The nanobody covers a patch on a NIPSNAP family protein from Enterobacterales where helices lie alongside a strand. The helices offer mostly aliphatic and aromatic side chains, while the strand offers charged groups and an accessible backbone.

Target: MPNVIEVLQYTLNPGTGDAFHSVMKCQSVPLHTSCGINVLRFGNSLHDNDNYYLVREFENLAKMEAVLAQFYADSRWREGPRSEIISMIQESHRVVMSGDLPIA

Starting nanobody: QVQLQESGGGLVQAGGSLRLSCTTSGLTFSIEQLSWFRQAPGEEREFVGAIGVYFGNTDYADSVKGRFTISRDNAKNTFYLQMNSLKTEDTAVYYCAASLKYRPIPTDNQDYWGQGTQVTVSS

Predicted structure:
């Protein structure tokens, strides 16, 4: 069974791209790693600093849903980076794809 | 394909309480935000409240803040609108809606809508 790749895109409030990345790099992503969540890539878009991506990998769709629900309910996230992260997001969207798809 | 079904509407006296339910089915993991809207006869549909699916943050229209509460039961694919201290001006058809995008201030441009459930508040 193939793994799944989740690609999150965040449109950030204007001018918040660097602050958002600081929270992601210093708090949110390290917490993901400590919870066993595989973050493949994250960062500001090269053409728009206030457009941000987060790419995560999971064993399957059921595990993705369960692991993310647990992660965002964890007190370390809720009492840590949550408030600052939410304050900077204007919009978010995600795509979930098979990890076995070929790269063209 | 996301399908939404409201339930729990009815007649209630002013000052009373009512809980609406919205059951989601289909590709529900794709939903980023769940919202309640309402429409009184002859009026435009108005935002009531919303919950972010992953972050769990809630936002409410000023007219209902402190009286209405949104909650979610992920195991049952259902979210709720608990309405307390109801007023006659709360009389409307209530709709649940789902968006594939998260926005702190939801718009009427939702991806999926339920059929609506009538709430009537009598004086």

Numbering runs sequentially along each chain, not by an antibody scheme. Every structure and outcome here is a computed prediction, with no experiment behind it. Each round mutates the baseline, meaning the best nanobody so far.

Round 1 is F55K/G56Q/L100G/R103G. In CDR2, F55 nestles among target Y72, W77, I86 and I89, and G56 grazes target R82. In CDR3, L100 brushes target H93 and R103 forms a salt bridge with target E91. Compared with the baseline, the mutant shows a large loss of predicted affinity. It has no reliable pose, plausibly because an aromatic anchor and a charge pair disappear together.

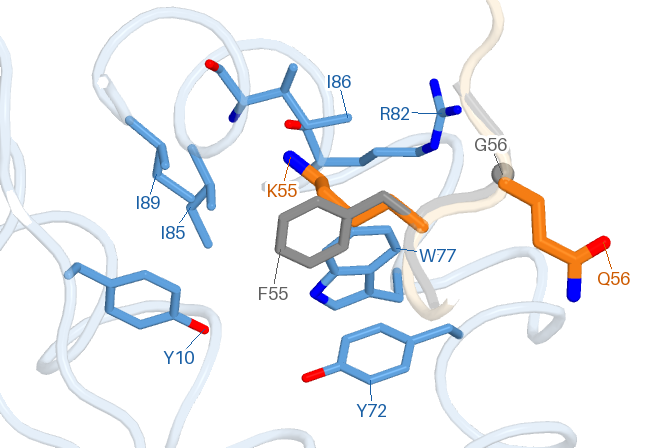
F55K/G56Q overlaid on the baseline pose near target Y72, W77 and I86, with old side chains gray, new ones orange and target residues blue throughout. The close-ups each come from a single predicted structure, whose polar contacts are dashed; only those that persist from model to model count as bonds in the text.

Round 2, G56L/L100A/Y102H/R103L, revisits several of those positions and adds Y102, which leans on target I89 and hydrogen-bonds backbone to backbone with target S92. Predicted binding is greatly diminished, and the placement is uncertain. Leucine cannot pair with target E91, though any of the changes could contribute.

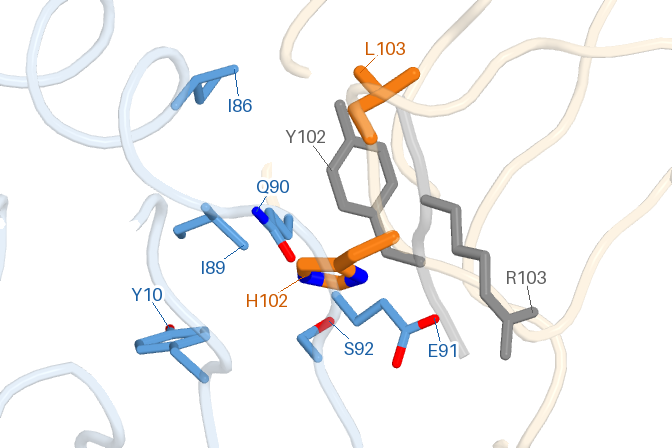
Y102H/R103L beside target I89, E91 and S92.

Round 3 is N57Y, at a CDR2 residue resting against target I86. Its effect on modelled engagement is negligible, so the baseline stands. The tyrosine reaches target R82 as well, but binder F29 leaves target L61 and binder P104 shifts from target Q90 to I86. The gains and losses may cancel.

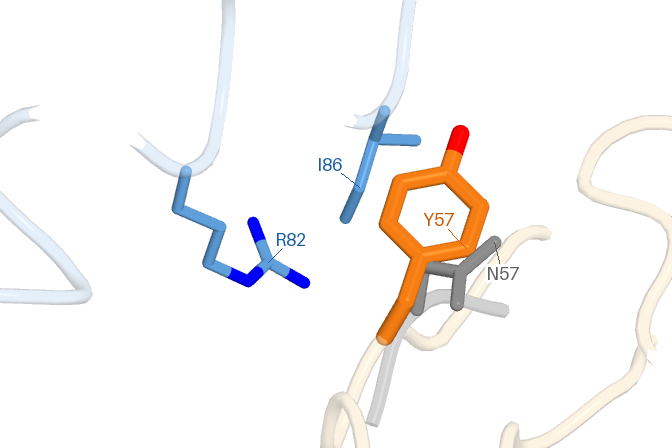
N57Y with target R82 and I86.

Round 4 is F29L/E32K/G56S/Y102S. In CDR1, F29 touches target L61 and E32 forms a salt bridge with target R94, while G56 and Y102 sit as before. As a set, these appear to disfavor binding strongly in the prediction. No dependable pose emerges; a lysine facing that arginine is one suspect, the loss of aromatic bulk another.

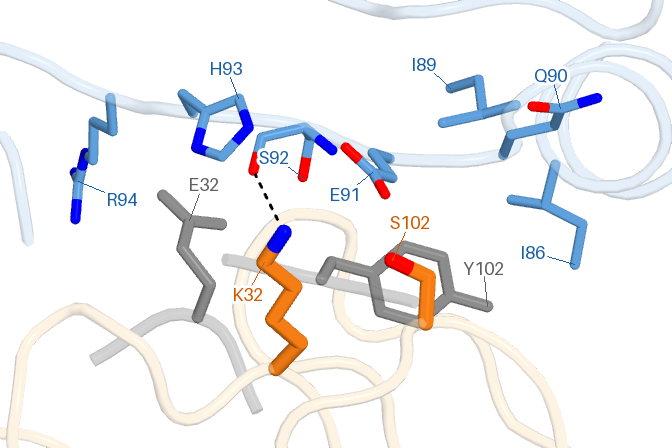
E32K/Y102S near target I89, S92 and R94.

For round 5, consider N57V/K101P/Y102G/P104K. Besides N57 and Y102, this replaces K101, which pairs with target E91 and lies against H93, and P104, which meets target Q90. Expected affinity falls sharply, and the nanobody cannot be placed with confidence. Proline next to glycine may unsettle the stretch of CDR3 that follows the target strand.

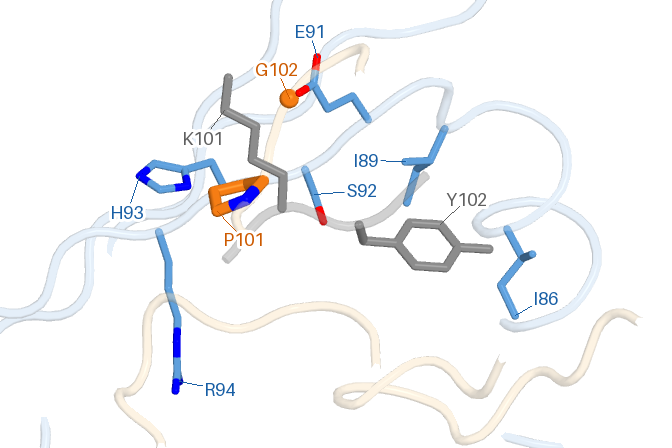
K101P/Y102G overlaid on the baseline pose along target E91, S92 and H93.

Round 6, F29K/Y54I/L100V/R103M, alters F29, L100 and R103 again, along with CDR2's Y54, which lies against target L68 and Y72 and hydrogen-bonds to R94. This binder shows a steep drop in computed affinity. Without a trustworthy pose, I can only suspect the combined loss of aromatic rings and a salt bridge.

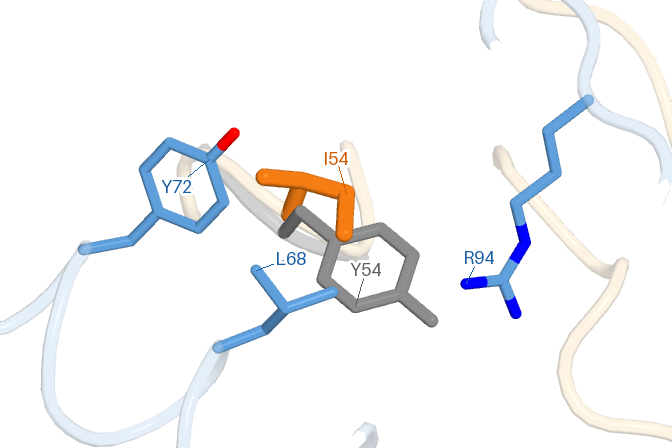
Y54I overlaid on the baseline pose among target L68, Y72 and R94.

Round 7, E32S/N57R/K101Q/Y102G, replaces binder residues that contact target R94, I86, E91 and I89, respectively. Predicted binding is much weaker, again with no settled pose. Giving up charge pairs and the tyrosine ring at once is a likely cause.

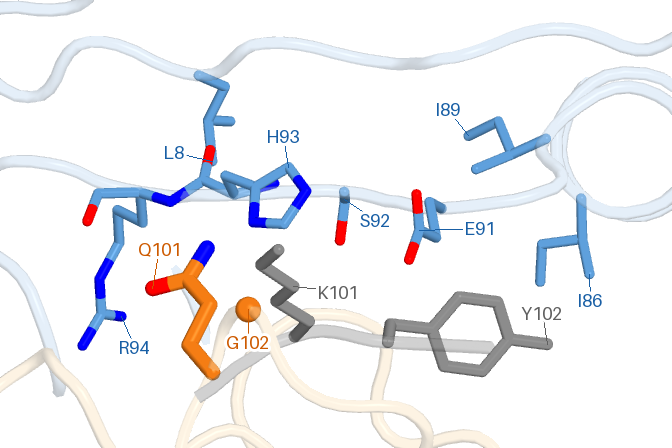
K101Q/Y102G near target I89, E91 and H93.

Round 8 takes N57V alone, at the position beside target I86. Modelled engagement improves greatly, and this becomes the baseline. The backbone of V57 hydrogen-bonds to target R82 and binder P104 moves from target Q90 to I86, although binder Y54 loses its hydrogen bond to target R94. Since tyrosine brought no gain, a compact, β-branched side chain may be what seats this loop well. Round 5 contained the same mutation, so its companions evidently masked the benefit.

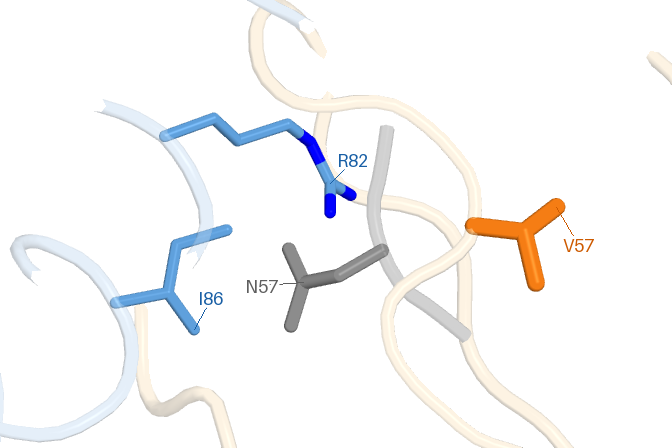
N57V with target R82 and I86.

Round 9 is E32Q/Y102W/P104K/I105R. E32 pairs with target R94, Y102 lies on target I89, P104 now touches target I86 and I89, and I105 makes no lasting contact. Together they appear to favor binding in the model, and all are carried forward. Q32 gives up the salt bridge but hydrogen-bonds to target S92. W102 spreads across target I89, E91 and S92, keeping its backbone bond. K104 hydrogen-bonds to the backbone of target I86, S87 and I89, and pairs its own backbone with Q90. Lysine suits the free carbonyls at a helix end, and unlike proline it has a backbone NH to donate. R105 stays clear of the target, while binder Y54 regains its bond to target R94. No single mutation can claim the credit.

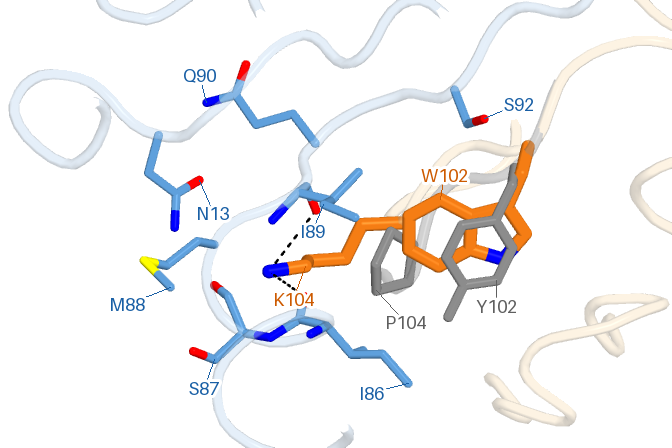
Y102W/P104K against target I86, S87, I89, Q90 and S92.

In round 10, consider L34A, at a CDR1 residue with no persistent target contact. Expected affinity is essentially unmoved, and the baseline stays. The alanine makes no contact either, and a loosening of binder Q32 from target S92 and R94 seems to cost little.

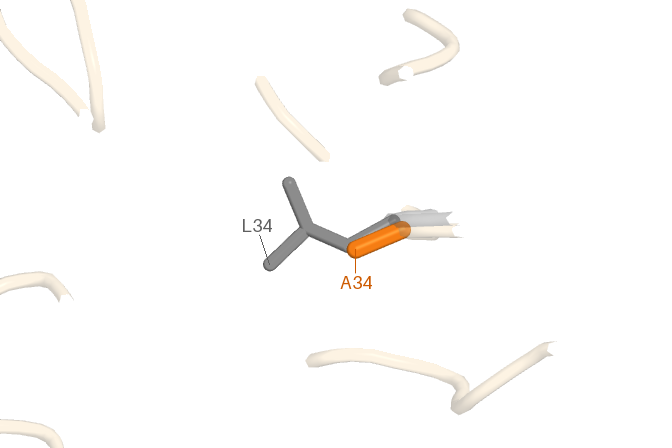
L34A, with no target residue close enough to draw.

Round 11 is L100E, where the leucine only skims target R94. The mutant shows no real change in predicted affinity and is not kept. The glutamate merely brushes target S92 and R94, forming no salt bridge, which suggests a peripheral position.

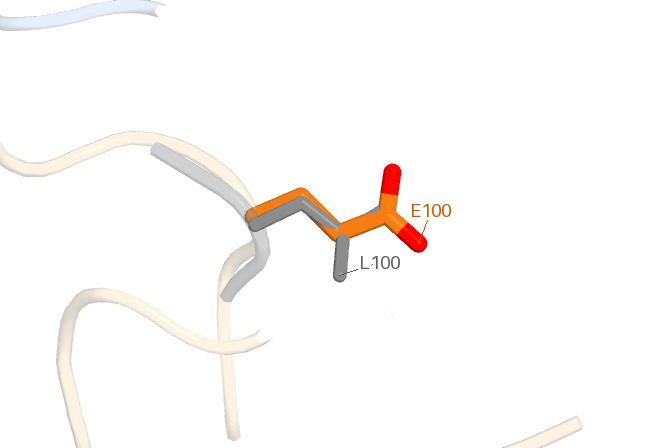
L100E, with no target residue in drawing range.

Round 12 is F29K. The phenylalanine now rests on target L61, E65 and V96, with a backbone hydrogen bond to R94. Predicted binding is diminished, so F29 stays. Lysine keeps the backbone bond and touches target E65, but loses L61 and V96. Covering those hydrophobic residues apparently matters more than offering a charge to the nearby glutamate.

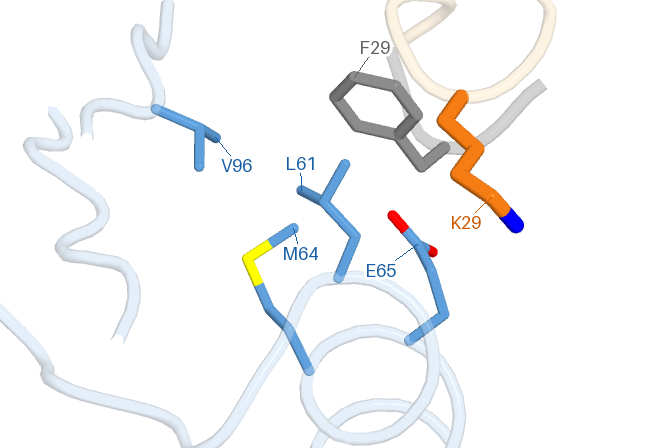
F29K near target L61, M64, E65 and V96.

Round 13, F55P/V57N/K104L/R105I, replaces F55 in its hydrophobic site, V57 beside target I86, K104 at the helix end and the noncontacting R105. Modelled engagement is severely reduced, leaving no credible pose. Undoing the valine probably hurts, and neither proline nor leucine can offer the chemistry it replaces.

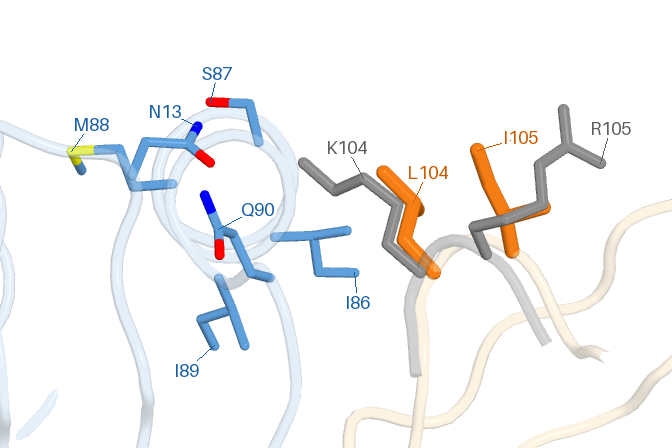
K104L/R105I near target I86, S87, I89 and Q90.

Round 14 is Q32Y/F55Y/G56F/L100F. Q32 bonds to target S92, F55 occupies its usual site, and G56 and L100 lightly touch target R82 and R94, respectively. The combination appears to disfavor binding in the prediction and is dropped. Y32 trades hydrogen bonds for contact with target L8, S92 and R94. Y55 keeps target Y72 but loses W77, I86 and I89, while F56 and F100 add nothing substantial. The hydroxyl may fit poorly in that greasy site, or F56 may displace the loop.

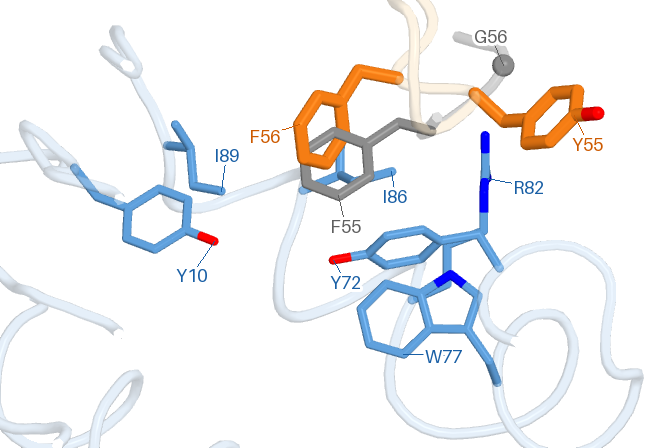
F55Y/G56F near target Y72, W77, R82, I86 and I89.

For round 15, consider Y54K, replacing the ring that spans target L68, Y72 and R94. Expected affinity is lowered, and Y54 is retained. The lysine hydrogen-bonds to target Y10 and still touches Y72, but loses L68 and R94 and comes close to target R56. Lost packing and repulsion between like charges probably both count.

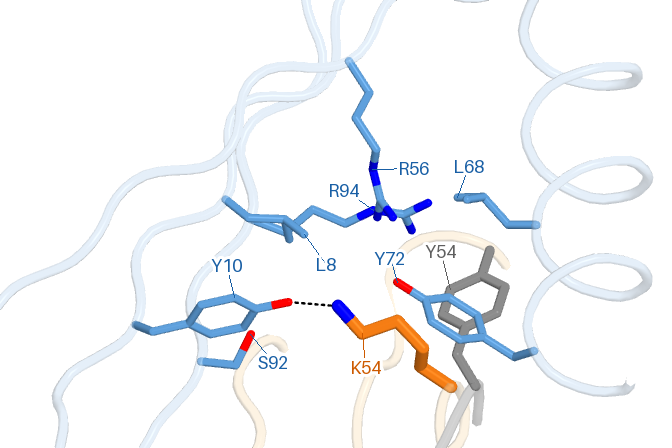
Y54K among target Y10, R56, L68, Y72 and R94.

Round 16 is L34A/L100E/N109S/Q110P. Of these binder residues only L100 reaches the target, glancing off R94. The mutant shows a gain in predicted affinity and becomes the baseline. E100 just grazes target H93, the others remain out of contact, and binder Q32 loses its hydrogen bonds to target S92, so the contacts do not explain the gain. L34A and L100E were each neutral alone, which points to the other CDR3 changes or to the combination, perhaps through loop shape.

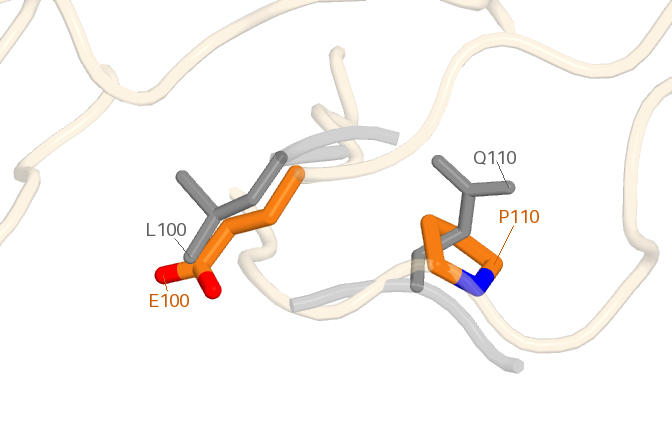
L100E/Q110P, with no target residue near enough to show.

That design is the best overall, with a confidently modelled interface and far better predicted binding than the start. It carries E32Q/L34A/N57V/L100E/Y102W/P104K/I105R/N109S/Q110P.

Final nanobody: QVQLQESGGGLVQAGGSLRLSCTTSGLTFSIQQASWFRQAPGEEREFVGAIGVYFGVTDYADSVKGRFTISRDNAKNTFYLQMNSLKTEDTAVYYCAASEKWRKRPTDSPDYWGQGTQVTVSS

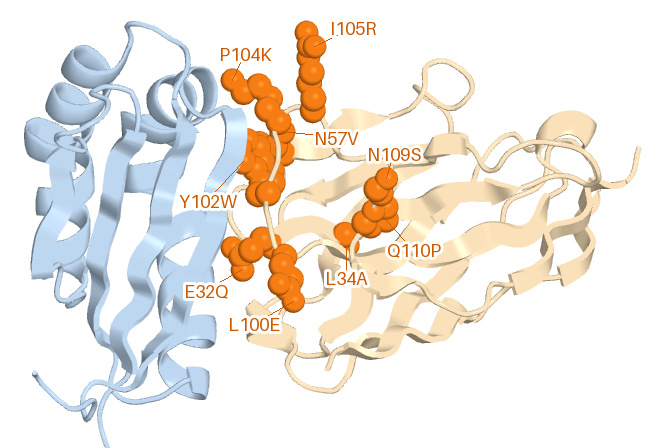
The whole final complex, with the target pale blue, the binder pale orange and side chains that differ from the start as orange spheres.

The predictions favor a binder that lays aromatic rings over this target's helices: F29 on target L61, M64, E65 and V96; Y54 on target L68, A69 and Y72, bonded to R94; and F55 among target Y72, W77, I86 and I89. Beside target I86 they prefer a compact valine at binder position 57, the clearest single gain.

Along the strand, the favored designs keep K101 and R103 paired with target E91, hold W102 backbone to backbone with target S92, and offer K104 to the helix end, though none of these was tested alone. The salt bridge from binder position 32 appears dispensable, and positions 34 and 100 tolerate change. The predictions argue against lysine at binder positions 29 and 54, and against combinations that disturb the F55 site or strip CDR3 of its positive charges and aromatic ring.